Scientist: The target is a putative hydrolase of the HAD superfamily from Actinomycetes: MTSAPHPPTTPEPGRIKAVCLDIDDTLLDNAASSRLGLRALIGNDAAWPVWRHTTEDHYERYVAGEVDFATMCVERTRAFFAAFGEQISDAEAAAREDYRMAAMQAAWRLFDDALPCLEWMRASGLQLAVITNAPSAYQRKKISHTGLAGAFDSMLISGELGVAKPDPRIFHAACESLDAAPHEVVHVGDRLDTDALGAADAGLHGVWLNRSGTEHAPPDGVSMITSLAELPELLVCDLPFAPEIPAQHAPGDPAPRETTRIGALTR

The starting nanobody is: EVQLVESGGGLVQPGRSLTLSCAASGSTISDDIMGWYRQAPGKQRELVAAIFRDRTNYADSVKGRFTISRDNAKNSIYLQMNSLRPEDTALYYCARLGDADTGRSYWGQGTQVTVSS

Folding the sequences together gives this model.
């Protein structure tokens, strides 16, 4: 009994079943809209590097649970104006944040590569989820405003769960919601530590979306792309993913219906 | 309309080689992700090999034995299958994996490969 095919090894448990994505600066160009918000507030964006740095410092404290979101916004704005010699009250900082946020929200737009990538992944049989570090109402408004309502099988929002990336618990919650093992799930995000390394440390396939194109190689154990247009190639050529072919797509069969296209869902 | 036509299947003895071809018409495939799938009786379809530009990927069961390639001038892809085994017996399909604009995948009718004494 030597030439019978051995039974297949157990089903290949490493096959990719799902992709999780960050929202900000992964799907939605939050840096651009935030920059426009700053321009609306102060008349130009020459101070954008200071605003960005100030935001990163204060947002980390919010994500760590040291301050709530409203307090983070007030303190960030006070720190920004203080760097230019203007001392403002909490009330004035809150008012400037409200003005800036209204302008920013009006400018929310997806990156051009977001919808094509999401549509390709959905058509290829992947489940899709969001993992994002932010307040629930804020991120759900972004999803609705940009036409992504209904595009995801699951949304893992730190403000709802009480845990944030890179804590493995948020990544594992995403895997459970998708009925998938961690090694069957990819997480894509623009922050090397929070997204790619956080996902890899949790047992997922971490993908760093390095939109700036800086030449740093990723650490061992994570993948790097410079746009979402590269994600289908990564999935098929570098990861254990086999895109589904619809059963009804044989020659002579009716063309498959594409009723679940993400663009169609936004109407 | 994209059409994919597979050819080159047949009956071969174990340990022999076979080359499958897939000719595409209706659009250029040079910037597409292309793949070979197979389906044995009673089994799920599985990806055998994929190619995008210079990059390739293979199922573990065929690594080192099978080679996918592309000829852009002929708008075609190929599967060189060496050291064939009875478990390679299947209907082999060529596929264009997802149009970035439409999300559609295309595949042909398939070509039968039977590896038997």
């Amino acid at each position: 009994m030597t030439s019978a095919p051995h039974p297949p090894t157990t089903p290949e448990p490493g096959r990719i079943k799902a992709v999780c994505l960050d929202i900000d600066d992964t799907l939605l160009d939050n840096a651009a809209s935030s920059r426009l918000g700053l321009r609306a507030l102060i008349g130009n964006d020459a101070a954008w590097p200071v605003w960005r740095h100030t935001t990163e410092d204060h947002y980390e404290r919010y994500v760590a649970g040291e301050v709530d979101f409203a307090t983070m916004c007030v303190e960030r704005t006070r720190a920004f104006f203080a760097a230019f010699g203007e001392q403002i009250s909490d009330a004035e900082a809150a008012a400037r944040e409200d003005y800036r946020m209204a302008a920013m929200q009006a400018a929310w737009r997806l990156f051009d590569d977001a919808l094509p990538c999401l549509e390709w992944m959905r058509a290829s049989g992947l489940q899709l989820a969001v993992i994002t570090n932010a307040p629930s109402a804020y991120q759900r408004k972004k999803i609705s405003h940009t036409g992504l309502a209904g595009a995801f099988d699951s949304m893992l929002i730190s403000g709802e769960l009480g845990v944030a990336k890179p804590d493995p618990r948020i990544f594992h919650a995403a895997c459970e919601s998708l009925d998938a093992a961690p090694h069957e799930v990819v997480h894509v995000g623009d922050r090397l530590d929070t997204d790619a390394l956080g996902a890899a440390d949790a047992g997922l396939h971490g993908v760093w979306l390095n939109r700036s194109g800086t030449e740093h190689a990723p650490p061992d154990g994570v993948s790097m792309i410079t746009s979402l247009a590269e994600l289908p190639e990564l999935l098929v050529c570098d990861l254990p993913f086999a895109p589904e072919i619809p059963a009804q797509h044989a020659p002579g069969d009716p063309a498959p219906r594409e009723t679940t296209r993400i663009g169609a869902l936004t109407r | 309309e994209v059409q994919l036509v597979e050819s080159g299947g047949g009956l071969v003895q174990p340990g022999r080689s076979l080359t499958l071809s897939c000719a595409a018409s209706g659009s250029t495939i040079s910037d597409d992700i292309m793949g070979w799938y197979r389906q044995a009786p009673g089994k799920q379809r599985e990806l055998v090999a994929a190619i995008f530009r210079d990059r390739t990927n293979y199922a573990d069961s065929v690594k080192g034995r099978f080679t996918i390639s592309r000829d852009n001038a002929k708008n075609s892809i190929y599967l060189q299958m060496n050291s064939l085994r009875p478990e390679d017996t299947a209907l082999y399909y060529c596929a264009r994996l997802g149009d970035a604009d439409t999300g559609r995948s295309y595949w042909g009718q398939g070509t039968q490969v039977t590896v038997s004494s």

Colleague: Every structure and binding outcome here is computed by a prediction model, not measured.

Scientist: The first trial is F52G/R104D, in the binder's CDR2 and CDR3, numbering sequentially along each chain. The start has no reliable pose to show what either residue touches. Is this binder improved?

Colleague: It appears so: predicted binding is far better, and this becomes the working design. G52 grazes the target's E233 and C237, while D104 has no consistent partner. Removing the ring may let CDR2 settle against the target, but neither change can be credited alone.

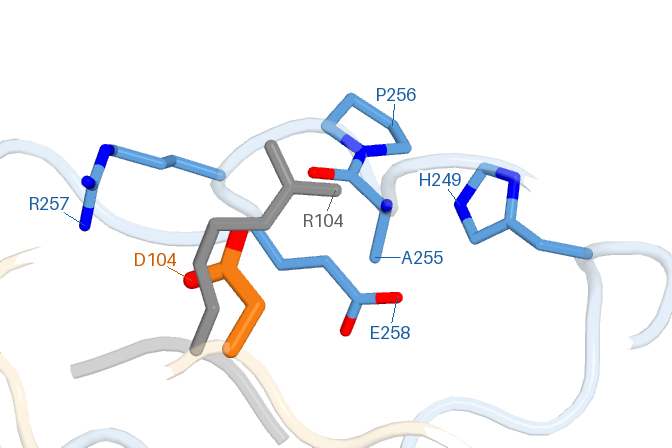
R104D near target H249, P256 and R257, with the old side chain gray, the new one orange and target residues blue. Throughout, dashed lines are the polar contacts of just the one model drawn; a bond that most other predictions lack is treated as absent in the text.

Scientist: In CDR3, A100 rests on the target's W120. Is binding stronger or weaker with A100M?

Colleague: Stronger, as modelled, so the change is kept. The pose shifts, and M100 lies against target W120, A123 and I245. Methionine's long, flexible side chain probably covers nonpolar surface that alanine cannot reach.

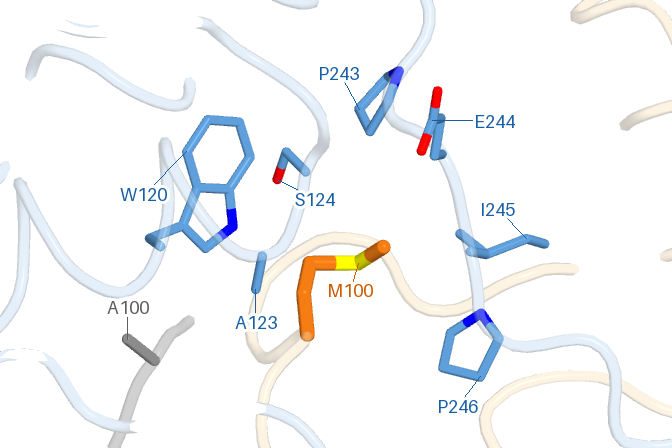
A100M beside target W120, A123 and I245, with the old binder laid onto the new pose.

Scientist: G52P replaces the glycine that grazes target E233 and C237. Is this variant predicted to be the better binder?

Colleague: No, predicted far worse, and G52 stays. No reliable pose emerges. Proline restricts the backbone and adds a ring, so this spot may need glycine's flexibility or small size.

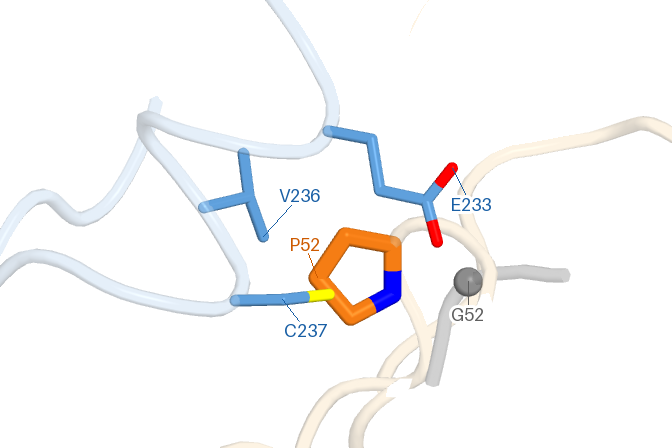
G52P laid onto the earlier pose, near target E233, V236 and C237.

Scientist: In CDR2, N57 hydrogen-bonds to the backbone of target V236 and L239 and touches C237. In CDR3, L97 makes a backbone hydrogen bond to target W120 and leans on P243. Is N57V/L97I an upgrade or a downgrade?

Colleague: A large predicted downgrade, so neither is kept. The variant cannot be placed with confidence. Valine's side chain cannot form asparagine's hydrogen bonds, a plausible cause, though this trial does not separate the changes.

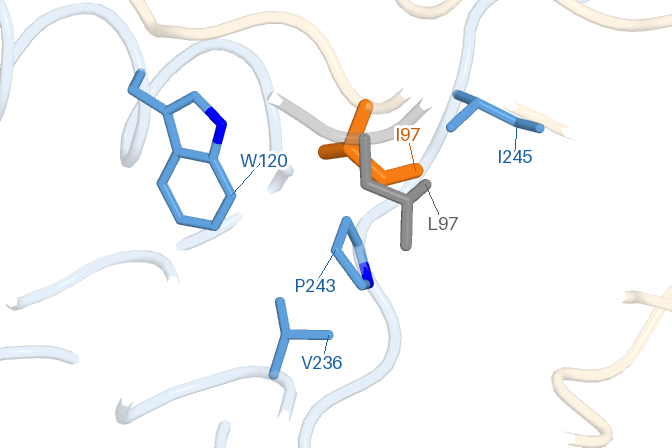
L97I laid onto the earlier pose, near target W120, V236 and P243.

Scientist: L97I/M100I alters that same leucine and the methionine lying on target W120, A123 and I245. Does the pair improve the binder?

Colleague: It appears not; predicted binding worsens, and the pair is dropped. I97 retains leucine's contacts and adds target V236, while I100 moves to target P116, C117, A229 and P232. Binder W107 replaces Y106 against target P246. Isoleucine branches close to the backbone and may fit less well at either site.

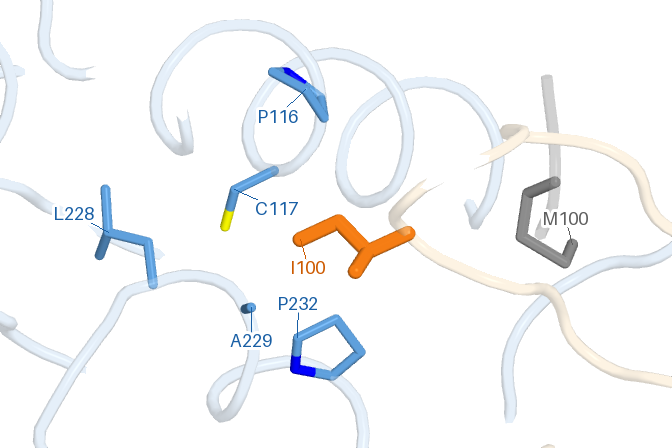
M100I near target P116, C117, A229 and P232, with the old binder laid onto the new pose.

Scientist: Take L97I alone, where leucine meets target W120 and P243. Stronger or weaker?

Colleague: Weaker in the prediction, so L97 stays. I97 again holds both contacts and adds target V236, but binder M100 loses target A123. The different branching may nudge CDR3 out of its best fit. This could account for the loss with L97I/M100I, and it suggests that N57V contributes to the larger loss with N57V/L97I.

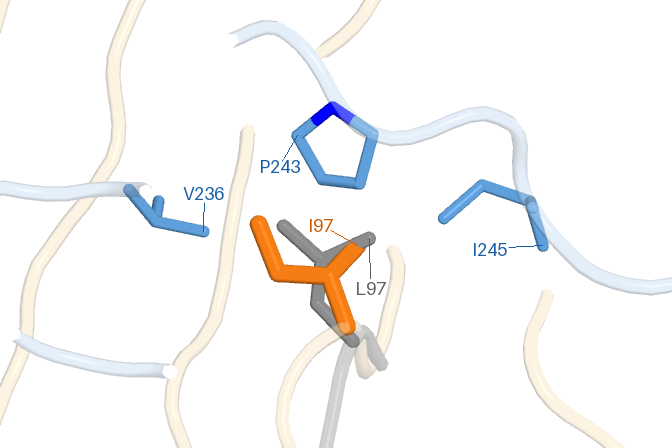
L97I beside target V236, P243 and I245.

Scientist: L97F puts an aromatic ring in place of that leucine by target W120 and P243. Is it predicted to bind better?

Colleague: No, predicted worse, and it is set aside. F97 touches target P243 and I245 in a shifted pose, and the backbone bond to W120 passes to binder G98. Binder M100 trades target A123 for P116 and C117, and binder Y106 leaves target P246. Leucine's shape seems to matter beyond its being hydrophobic.

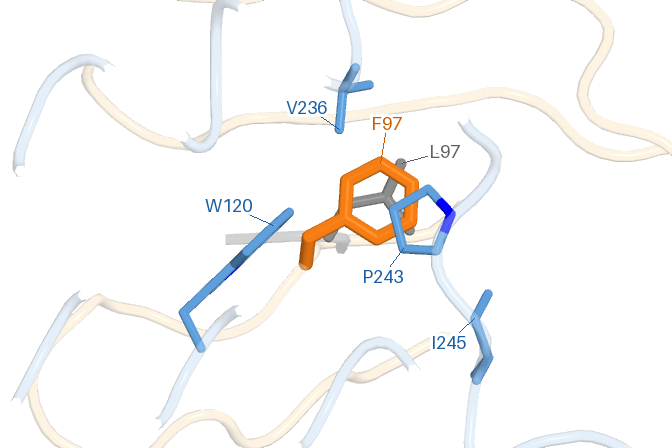
L97F among target W120, V236, P243 and I245.

Scientist: In CDR1, I33 sits against target P232, E233 and V236, while G98 in CDR3 just brushes target W120. Is I33R/G98K an upgrade or a downgrade?

Colleague: A large downgrade, as computed, and both are dropped. There is no dependable pose. Long, charged side chains may be hard to fit against these largely nonpolar surfaces, even with an acid nearby, but either change could be responsible.

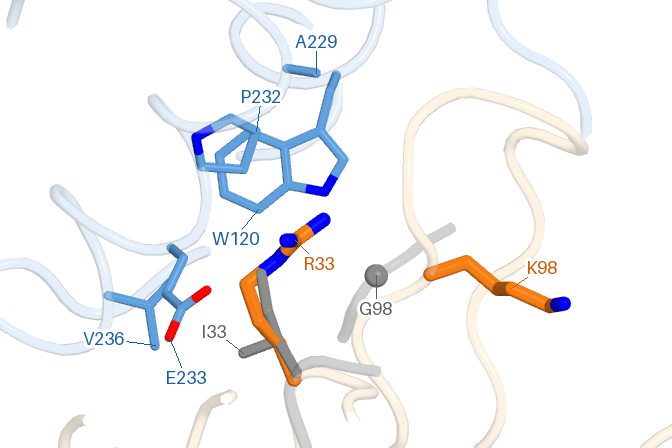
I33R/G98K with target W120, P232, E233 and V236.

Scientist: G103 in CDR3 makes only glancing contact with target P256. Is the binder improved by G103P?

Colleague: It appears not; predicted binding is about the same, and G103 stays. The pose shifts, with P103 against target E119 and W120. Binder M100 gains target D113, P116 and C117 but loses A123, and binder Y106 loses target P246. The gains and losses may cancel.

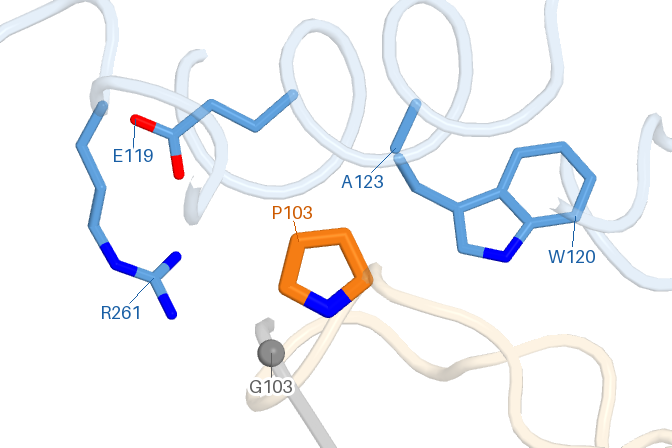
G103P near target E119 and W120, with the old binder laid onto the new pose.

Scientist: R53 in CDR2 holds target E233 through a salt bridge and a backbone hydrogen bond. Stronger or weaker with R53L?

Colleague: Much weaker, by prediction, so it is not kept. The backbone bond survives, but the salt bridge goes and the pose moves. Binder M100 swaps target A123 for P232, and binder Y106 leaves target P246. A greasy side chain may sit poorly beside the acid.

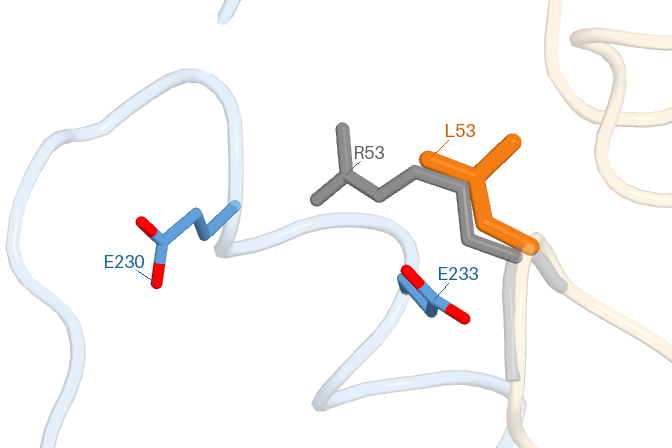
R53L beside target E230 and E233.

Scientist: R53Y replaces the same arginine paired with target E233. Is this the better binder?

Colleague: No, predicted worse, and R53 stays. Y53 retains only the backbone bond. The cost could come from the missing charge or from fitting a bulky ring beside the glutamate.

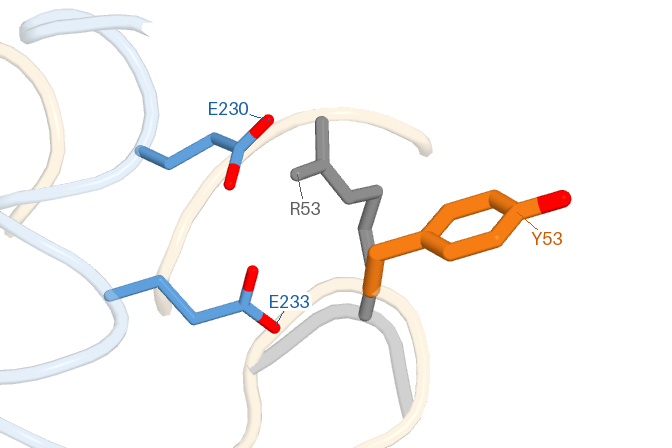
R53Y beside target E230 and E233.

Scientist: L97I/G103Q changes the leucine on target W120 and P243 and the glycine brushing target P256. Upgrade or downgrade?

Colleague: A predicted downgrade, leaving the working design as it is. I97 preserves leucine's contacts, and Q103 reaches target R261. In the shifted pose, binder M100 exchanges target A123 for P116, C117 and L228, and binder Y106 loses target P246. L97I is unfavorable alone, so glutamine need not be at fault.

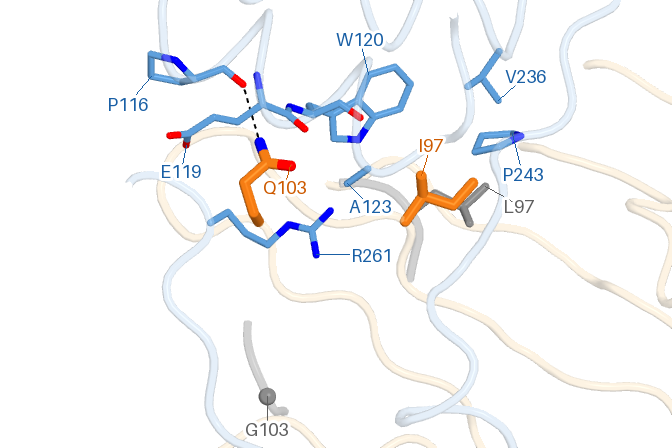
L97I/G103Q with target W120, P243 and R261.

Scientist: D101 in CDR3 scarcely reaches target R261. Does D101I improve the binder?

Colleague: It appears so: predicted binding is better, and I101 joins the working design. It nestles against target P116, E119 and W120. A nonpolar side chain probably suits the proline and tryptophan on this helix, and removing a negative charge near E119 may also help.

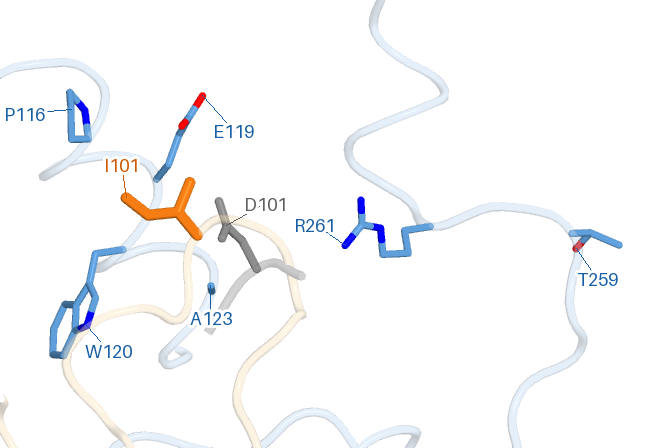
D101I with target P116, E119, W120 and R261.

Scientist: R53G removes the side chain from the arginine that has a salt bridge and backbone bond to target E233. Stronger or weaker?

Colleague: Neither; the predictions are about equal, and R53 stays. G53 makes just the backbone bond, so the salt bridge looks dispensable here. Leucine and tyrosine may suffer more from their hydrophobic bulk than from lost charge, although those variants lack I101, which clouds the comparison.

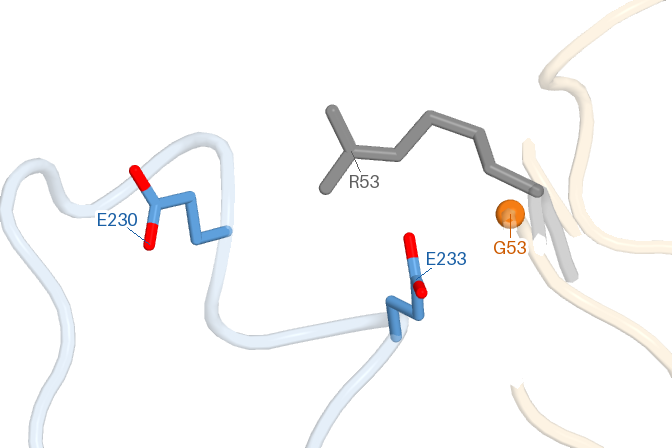
R53G beside target E230 and E233.

Scientist: D54 in CDR2 puts its negative charge close to that of target E233. Is D54E predicted to bind better?

Colleague: No, predicted comparable, so D54 remains. E54 only skims target E233, and binder Y106 picks up target I245. The change lengthens the side chain but preserves its charge, which may be why it matters so little.

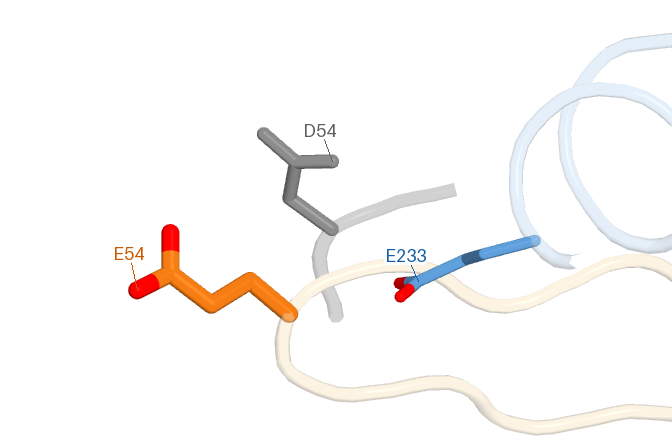
D54E beside target E233.

Scientist: R55 in CDR2 lies against target E233 and D238, forming salt bridges with both. Is R55F an upgrade or a downgrade?

Colleague: A large predicted downgrade, and R55 is retained. The variant has no trustworthy pose. Phenylalanine cannot pair with either acid, which suggests that this arginine anchors CDR2.

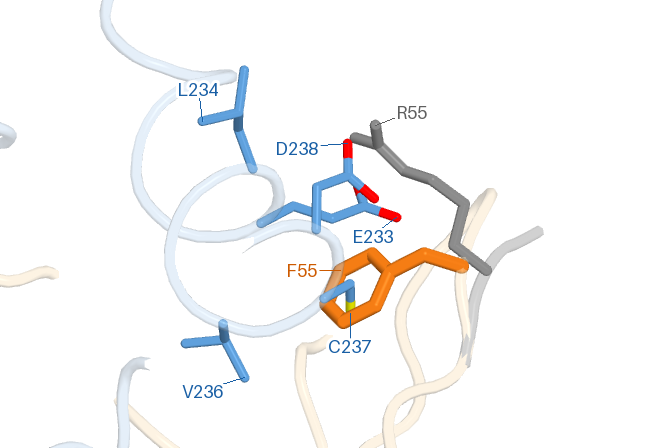
R55F laid onto the earlier pose, near target E233, C237 and D238.

Scientist: D104 in CDR3 has no consistent contact with the target. Is the binder improved by D104Y?

Colleague: It appears not; predicted binding hardly changes, and D104 stays. Y104 meets target H249 and A255, and binder W107 gains target P246. However, binder R53 loses its salt bridge to target E233, and binder I101 leaves target W120. The new packing may simply offset losses elsewhere.

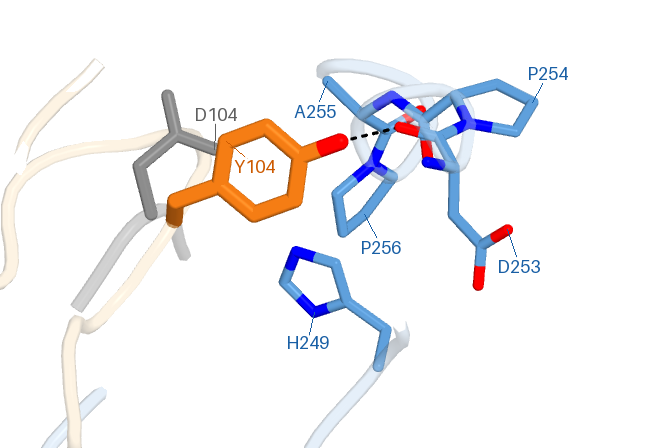
D104Y near target H249 and A255, with the old binder laid onto the new pose.

Scientist: Which design ranks best overall?

Colleague: The one carrying F52G/A100M/D101I/R104D, which has a confidently modelled interface and is predicted to bind far better than the start: EVQLVESGGGLVQPGRSLTLSCAASGSTISDDIMGWYRQAPGKQRELVAAIGRDRTNYADSVKGRFTISRDNAKNSIYLQMNSLRPEDTALYYCARLGDMITGDSYWGQGTQVTVSS

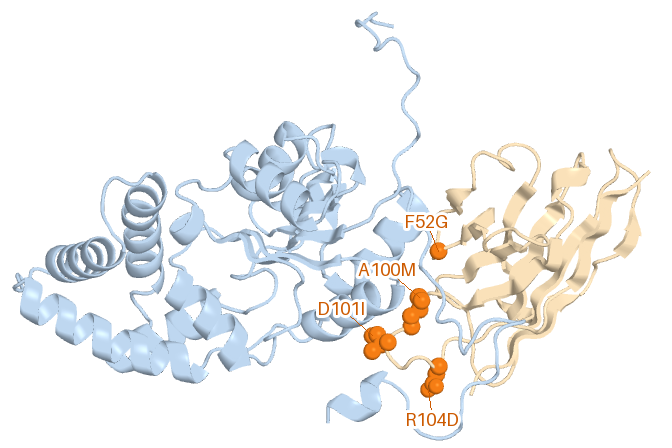
The whole final complex, with the target pale blue, the binder pale orange and the side chains that differ from the start as orange spheres.

Scientist: What does this target want from a binder?

Colleague: The predictions favor well-fitted hydrophobic side chains in CDR3 around target W120. That means leucine at 97 against target P243, isoleucine at 101 against target P116, E119 and W120, and methionine at 100, which in the final complex touches target W120, S124, P243 and I245.

In CDR2, they favor arginine at 55 to pair with target E233 and D238, glycine at 52, and probably asparagine at 57 to bond with the target's backbone. A nonpolar I33 in CDR1 also seems suitable, though like N57 it is changed only in a pair. The framework adds untested contacts: binder Y37 hydrogen-bonds to the backbone of target P243 and touches I245, while binder L47 rests on target A242.

The predictions argue against proline at binder position 52, leucine or tyrosine at 53, phenylalanine at 55, isoleucine or phenylalanine at 97, and positive charges at 33 and 98 together. They tolerate G53, E54, P103 and Y104 in the binder without rewarding them, so extra contacts alone are no reason to expect tighter binding.